# A helical minibinder against a formaldehyde-activating enzyme

The surface covered by this binder consisted of short strands and loops, with aromatic side chains near the middle and charged ones around the edges. It belonged to the glutathione-dependent formaldehyde-activating enzyme of Roseovarius.

Target sequence: MIKGACLCGAVAFRLEGKARDILGCHCGQCRKQSGFYWAATSVADEGLVMERDDGLAWFQSSQMARRGFCKICGSGLFWKPEDAPRTVVAAASLEPGHGLKMTAHVFLEDKGDYYEIGDGLPQFARFSGGENA

Starting binder, 70 residues in three helices: GRIFRRLERDLYEFFDEPYENPEDFVKKAKKLVKKMRKKLKKEGLSDDEIDEIMAYFYQEIDKRLRKLYR

This is the structural model for those sequences.
């Protein structure tokens, strides 16, 4: 069980069940929402349990997916594809000690030009296990 | 690998199919992604692998839709 929250605490949740390894996503939407690249895990929908949702708001970022954020402090928290039974969760929103590690970078074909990646992790142009960047 | 390339080809063939309006395109695209997810699961991929691959397909559909609404 892993706890998480936005910056101001108006959105709080816990992750139950298996959370996948963290991936760094460099796609354009993730970069615009986060201000950098976006490191996130995912869980089954039933494993994302809201403890407080006073500040939770959703932006329909496309016809296929929406992005959850705190409307009070602006924290980007979730990405939810409408047809998948899983929710992607910002790694930075998780309380320390969760044990998850970033294992790869994805969507490097859309990488921003304002940073370098020097952590030695695998870099994929699109999804992990696909074409390398 | 081979399943991904087949599904990617199916997606681009879908983009060339006729549709009545953007709402009709979205309805058909949602049906297509459900089929793709089933095929990936049948190939024995883990949920994590499937979600990563599907994220790519969602992005491609989104790019196409943005052109339709432009």
């Amino acid at each position: 069980m892993i706890k998480g929250a936005c910056l101001c605490g108006a959105v709080a949740f816990r992750l139950e069940g298996k959370a996948r390894d963290i991936l760094g996503c460099h796609c354009g939407q993730c970069r615009k929402q986060s201000g950098f690249y976006w490191a996130a895990t995912s869980v089954a929908d039933e494993g994302l349990v809201m403890e407080r949702d006073d500040g939770l708001a959703w932006f329909q970022s496309s016809q296929m997916a929406r992005r959850g954020f705190c409307k009070i402090c602006g924290s980007g928290l979730f990405w939810k594809p409408e047809d998948a039974p899983r929710t992607v969760v910002a790694a930075a929103s998780l309380e320390p000690g969760h044990g998850l590690k970033m294992t790869a970078h994805v969507f490097l074909e859309d990488k921003g030009d304002y940073y370098e990646i020097g952590d030695g992790l695998p870099q994929f142009a699109r999804f992990s296990g696909g074409e390398n960047a | 690998g081979r399943i991904f390339r087949r599904l990617e080809r199916d997606l681009y063939e879908f983009f060339d199919e006729p549709y009545e309006n953007p709402e009709d395109f979205v309805k058909k695209a949602k049906k297509l992604v459900k089929k793709m997810r089933k095929k990936l699961k049948k190939e024995g991929l883990s949920d994590d692998e499937i979600d990563e691959i599907m994220a790519y397909f969602y992005q491609e559909i989104d790019k196409r839709l943005r052109k339709l609404y432009r």

Helix 3 of the binder lay across target Trp79 and Phe107, helix 2 covered target Met64, and helix 1 reached target Arg126 and Phe127. All structures were predicted, and each outcome came from comparing modelled interfaces rather than from measurement. Every variant was made from the working design, the best binder up to that point. Residues belong to the binder unless labelled as the target's.

## 1. Positions 4 and 52

The variant p.Phe4Met + p.Glu52Lys ranked lower than the starting design. Phe4 had rested on target Phe127, while Glu52 touched target Leu23 and hydrogen-bonded to target Ser128. The variant could not be placed reliably, so the lost ring and the reversed charge both remained suspects.

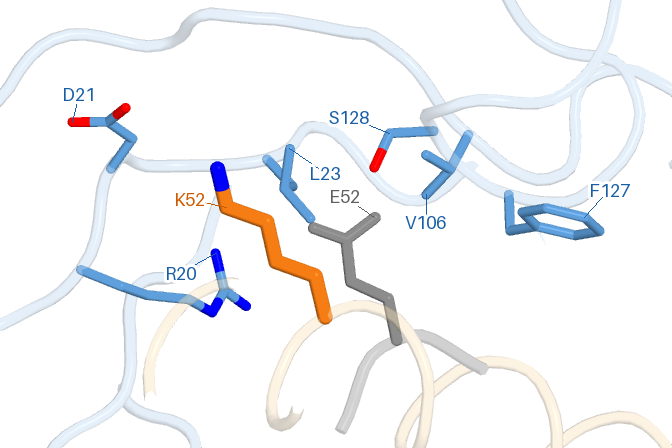
The p.Glu52Lys site, with the old side chain gray, the new one orange, and target residues including Leu23 and Ser128 blue. These views use one predicted model apiece and draw its polar contacts as dashes; some don't hold up in repeat predictions, and the text doesn't count them.

## 2. Positions 4 and 52

With p.Phe4Ile + p.Glu52Asp, the ranking was essentially unchanged, and the starting design stayed. Ile4 still met target Phe127, and the shorter Asp52 exchanged its hydrogen bonds to target Ser128 for a salt bridge with target Arg20. Gains and losses plausibly cancelled.

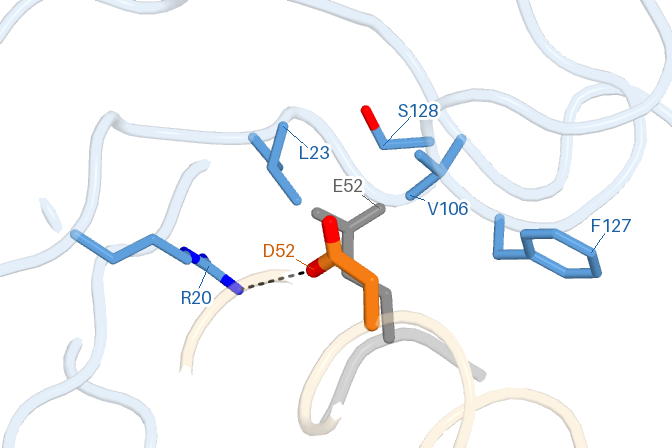
The p.Glu52Asp site beside target Arg20, Leu23 and Ser128.

## 3. Positions 47 and 58

The pair p.Asp47Ala + p.Tyr58Trp was computed to be unfavorable. On helix 3, Asp47 had touched target Arg86, and Tyr58 had nestled among target Met64, Trp79 and Pro81. An indole may have fitted that niche poorly, but there was no dependable model to confirm it.

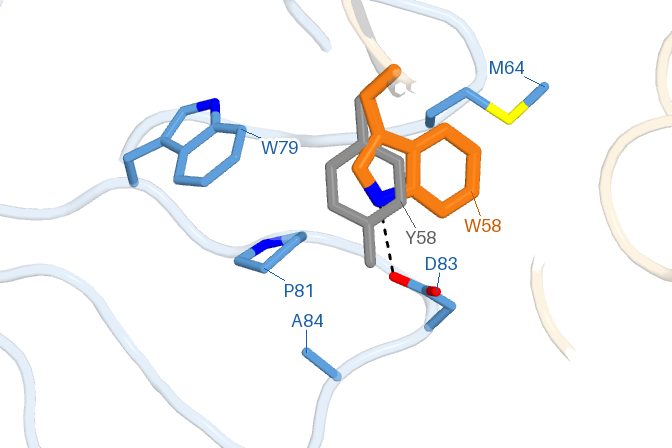
The p.Tyr58Trp site among target Met64, Trp79 and Pro81.

## 4. Positions 33 and 34

On helix 2, p.Val33Tyr + p.Lys34His gave a poorer predicted binder. Val33 had sat against target Met64 and Asp83, with Lys34 just grazing the latter. The new arrangement was uncertain, so crowding by the much larger tyrosine was only a guess.

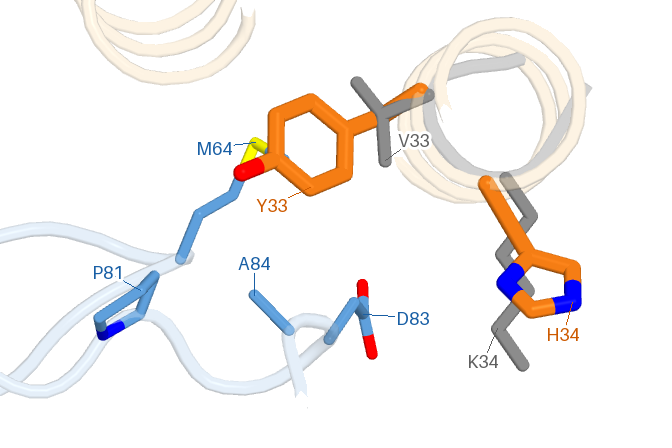
Mutations p.Val33Tyr + p.Lys34His near target Met64 and Asp83.

## 5. Positions 4 and 8

The helix 1 variant p.Phe4Ile + p.Glu8Asp ranked lower. It yielded no trustworthy structure, but Ile4 had been tolerated in variant 2. Suspicion therefore fell on Asp8, perhaps too short to keep the salt bridge that Glu8 made with target Arg126.

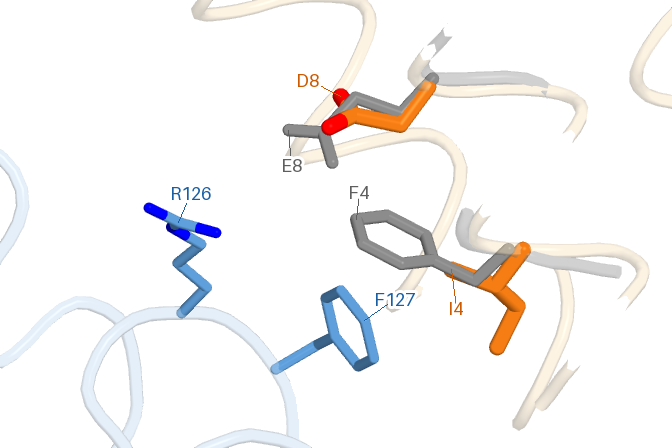
Mutations p.Phe4Ile + p.Glu8Asp with target Arg126 and Phe127.

## 6. Positions 48, 52 and 58

Combining p.Asp48Lys + p.Glu52Ala + p.Tyr58Gly was computed to be strongly unfavorable. It put a positive charge where Asp48 had met target Arg20 and Arg86, removed the carboxylate bonded to target Ser128, and replaced a well-packed ring with helix-weakening glycine. Any of these could have hurt, and the binder's position was left unresolved.

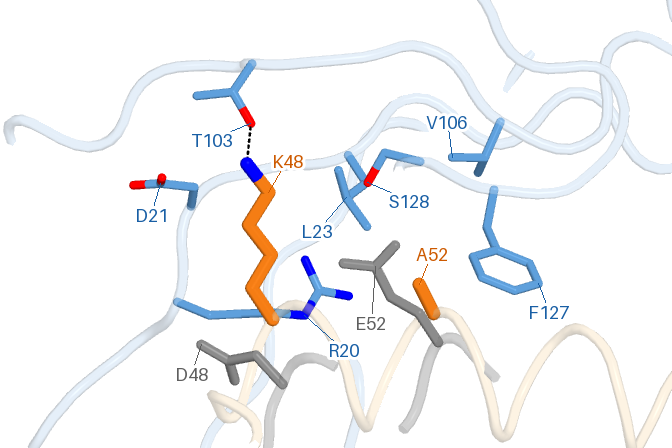
Mutations p.Asp48Lys + p.Glu52Ala near target Arg20, Leu23 and Ser128.

## 7. Positions 48 and 52

The pair p.Asp48Leu + p.Glu52Val was computed to be neutral and was not kept. Leu48 lay against target Arg20, Asp21 and Leu23, and Val52 against target Leu23 and Phe127, while Asp47 picked up a salt bridge to target Arg86. These contacts apparently made up for the polar ones lost with the two acids.

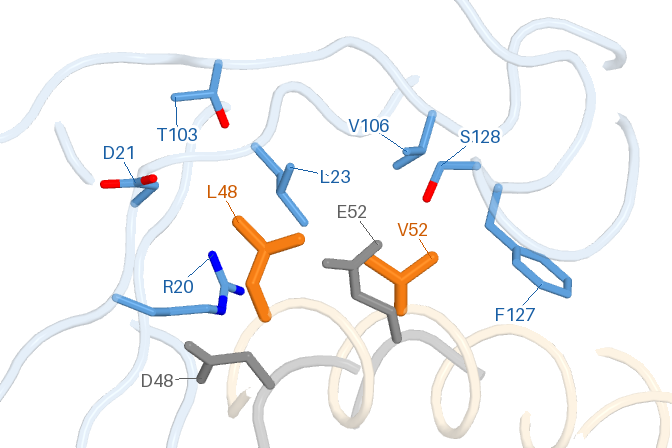
Mutations p.Asp48Leu + p.Glu52Val with target Arg20, Leu23 and Phe127.

## 8. Positions 34 and 65

The variant p.Lys34Arg + p.Leu65Phe was a far better predicted binder and became the working design. Where lysine had hardly reached target Asp83, the longer arginine formed a salt bridge. Phe65, late in helix 3, offered target Gln63 a broader face than leucine had, and Arg66 gained a hydrogen bond to the backbone of target Ser61. This variant alone could not divide the credit.

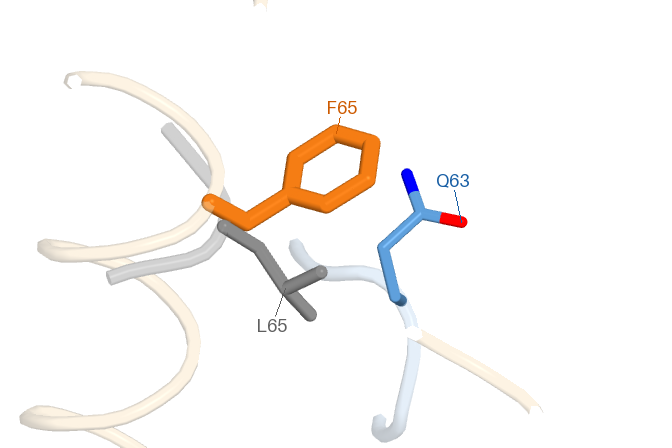
The p.Leu65Phe site against target Gln63.

## 9. Positions 33 and 62

After p.Val33Ile + p.Asp62Pro, the ranking held level and the working design stayed. Ile33 kept the contact with target Met64, and Pro62 that with target Ser62. Proline usually strains a helix, and helix 3 did lose some contacts, but a new salt bridge from Lys30 to target Glu82 may have compensated.

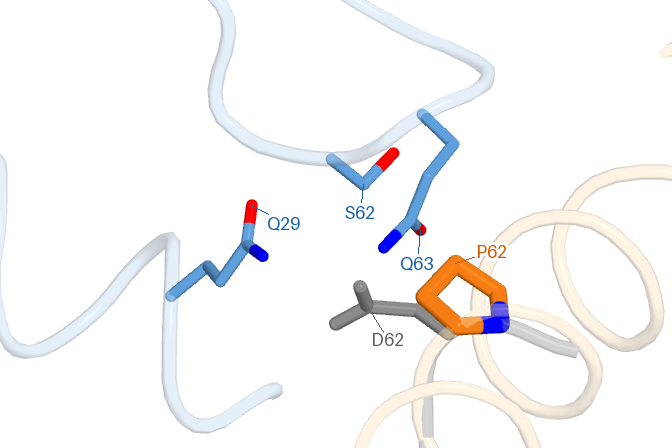
The p.Asp62Pro site near target Gln29, Ser62 and Gln63.

## 10. Positions 37 and 52

The pair p.Arg37Gln + p.Glu52Val ranked higher and was carried forward. Position 37 shifted from target Ala84 to Pro85. Val52 gave up the hydrogen bonds to target Ser128 and settled against target Val106, Phe107 and Phe127, a suitably nonpolar setting. Since valine had also appeared in neutral variant 7, the gain may have depended on Gln37 or on the surrounding sequence.

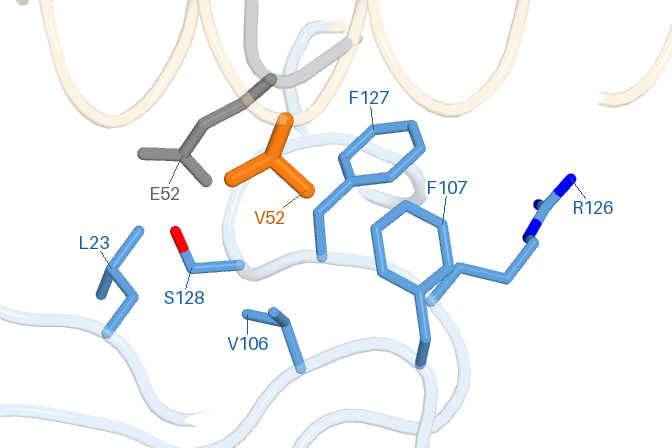
The p.Glu52Val site among target Val106, Phe107 and Phe127.

## 11. Positions 30 and 34

Introducing p.Lys30Glu + p.Arg34Asp produced a far poorer predicted binder. Glu30 retained the contacts with target Met64 and Asp83 but brought a negative charge close to that aspartate, and Asp34 lost the salt bridge to it. Repulsion from this acidic target loop was the likely cause.

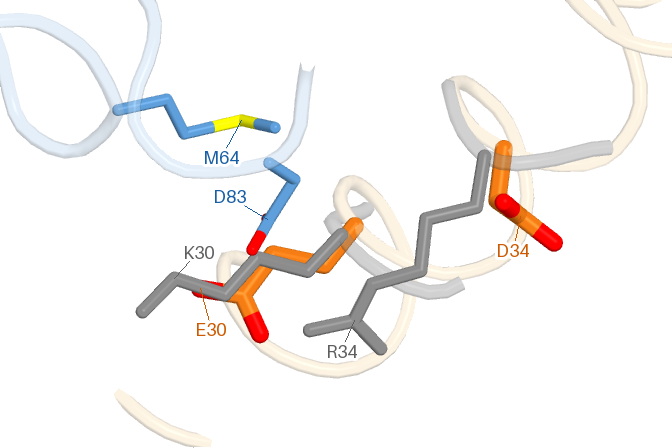
Mutations p.Lys30Glu + p.Arg34Asp with target Met64 and Asp83.

## 12. Positions 46, 55 and 59

Together, p.Ser46Thr + p.Ala55Met + p.Gln59His were computed to be favorable and entered the working design. Gln59 had touched target Phe107, and histidine kept that contact, reached target Cys27 and hydrogen-bonded to target Asp110. Met55 leaned on target Trp79 alone, whereas alanine had also met target Phe107. Loop position 46 made no stable contact either way, so the helix 3 mutations seemed the likelier contributors.

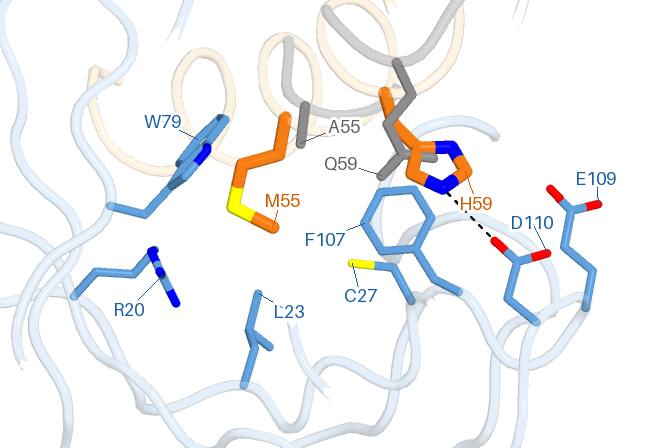
Mutations p.Ala55Met + p.Gln59His near target Cys27, Trp79, Phe107 and Asp110.

## 13. Positions 58 and 66

The variant p.Tyr58Asn + p.Arg66Thr ranked lower. Tyr58 had spanned target Met64, Trp79 and Pro81 and hydrogen-bonded to the backbone of target Asp83, but the small asparagine kept only the tryptophan contact. Thr66 also lost the bond to the backbone of target Ser61, so both shortenings could have mattered.

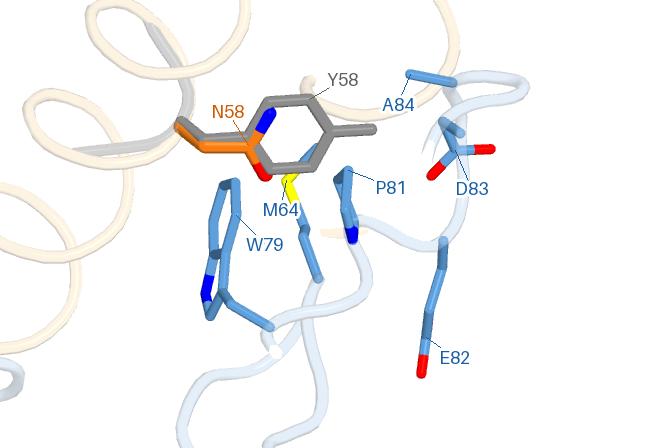
The p.Tyr58Asn site with target Met64, Trp79, Pro81 and Asp83.

## 14. Positions 1 and 66

No clear change in rank followed p.Gly1Ser + p.Arg66Lys, and neither was kept. Gly1 had made backbone hydrogen bonds with target Gly130, Glu131 and Ala133, whereas serine only brushed the last. Lys66 lost the hydrogen bond to target Ser61. The contacts did not explain why these losses were tolerated.

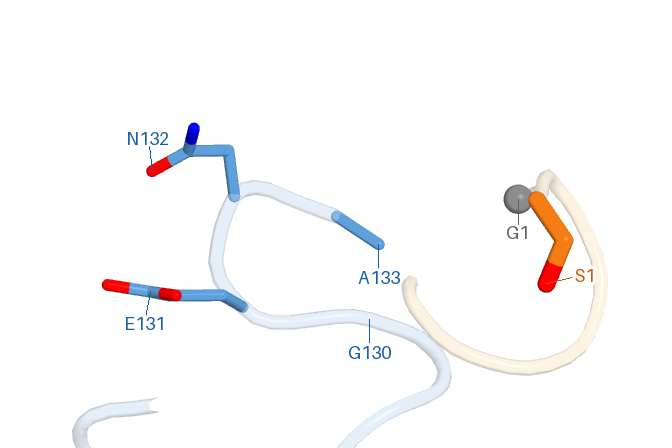
The p.Gly1Ser site beside target Gly130 through Ala133.

## 15. Positions 9, 11 and 47

The combination p.Arg9Lys + p.Leu11Phe + p.Asp47Glu was computed to be unfavorable. Before and after, positions 9 and 11 had no lasting target contact, and position 47 merely skimmed target Arg86. Gly1 lost its backbone bonds, but that had been harmless in variant 14, leaving the cause unclear.

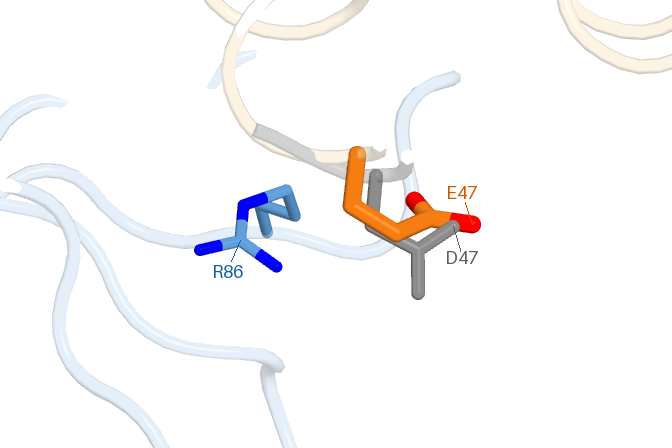
The p.Asp47Glu site near target Arg86.

## 16. Positions 30 and 58

With p.Lys30Tyr + p.Tyr58Gln, the design ranked far lower. Tyr30 preserved the contacts with target Met64 and Asp83 and added a hydrogen bond to the backbone of target Gln63. Gln58, however, scarcely reached target Trp79 and Pro81, and Gly1 again lost its bonds. The missing ring at 58 was the likeliest cause, possibly compounded by the lost charge at 30.

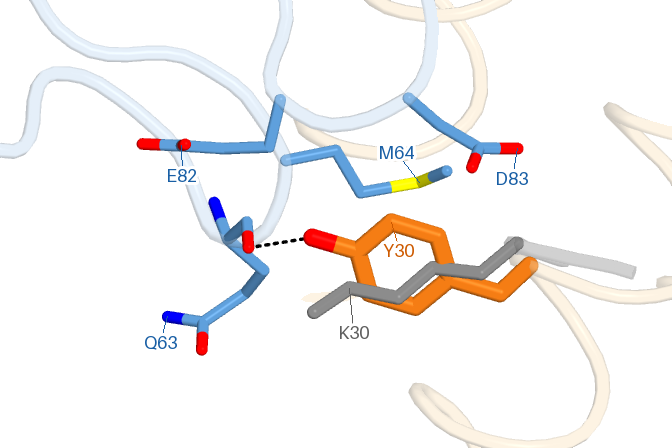
The p.Lys30Tyr site with target Gln63, Met64, Glu82 and Asp83.

## 17. Positions 53 and 63

The helix 3 variant p.Ile53Leu + p.Lys63His was a poorer predicted binder. Position 53 lost its marginal contacts with target Phe127 and Ala133, and the mostly uncharged histidine dropped the salt bridge from Lys63 to target Glu109. The bridge from Glu8 to target Arg126 also disappeared, suggesting that charge pairing mattered.

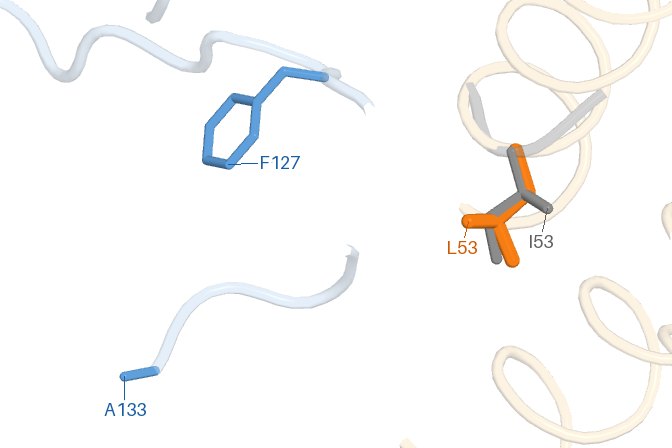
The p.Ile53Leu site near target Phe127 and Ala133.

## 18. Positions 3 and 65

The pair p.Ile3Leu + p.Phe65Leu ranked alongside the working design and was not adopted. Leu3 loosened the contact with target Ala133. Position 65 moved from target Gln63 to Met64, while Tyr69 took over at the glutamine. Phenylalanine thus looked dispensable here, hinting that Arg34 had mattered more in variant 8.

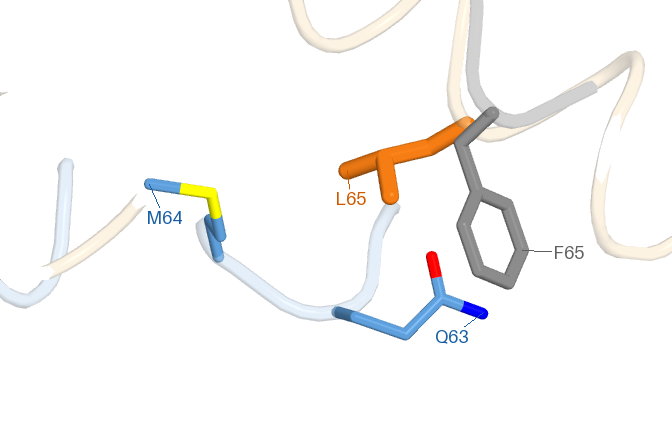
The p.Phe65Leu site with target Gln63 and Met64.

## The final design and what the target wants

Variant 12 was the best overall and a far better predicted binder than the start, with a confidently modelled interface. It carried p.Lys34Arg + p.Arg37Gln + p.Ser46Thr + p.Glu52Val + p.Ala55Met + p.Gln59His + p.Leu65Phe.

Final sequence: GRIFRRLERDLYEFFDEPYENPEDFVKKAKKLVRKMQKKLKKEGLTDDEIDVIMMYFYHEIDKRFRKLYR

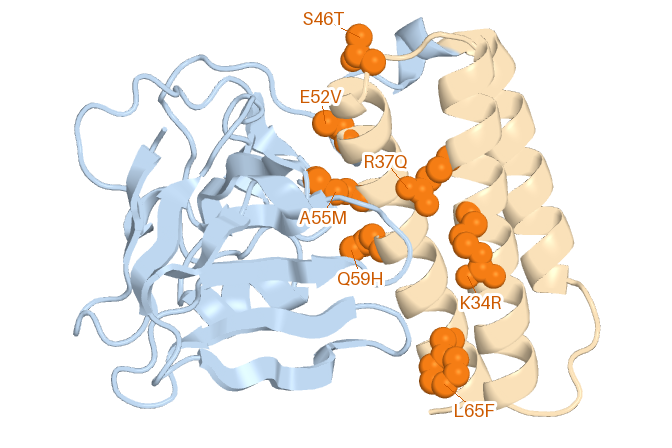
The final complex, with the target pale blue, the binder pale orange, and side chains that differ from the start as orange spheres.

The predictions favored a largely nonpolar center on helix 3, with Tyr58 among target Met64, Trp79 and Pro81. Every variant that replaced this tyrosine ranked lower, although none changed it alone. Nearby, the preferred combination had a compact hydrophobic side chain at 52 against target Phe127, methionine at 55 on target Trp79, and histidine at 59, able both to contact target Phe107 and to hydrogen-bond with target Asp110.

Around that center, the predictions favored complementary charges with enough reach: Lys30 and Arg34 facing target Asp83, Lys63 facing target Glu109, and Glu8 facing target Arg126. Position 65 accepted leucine or phenylalanine, and position 33 valine or isoleucine. With the caveat that mutations always came in groups, the predictions argued most strongly against acids at 30 and 34 and against replacing Tyr58, and more tentatively against lysine at 48 or 52 and a bulky ring at 33.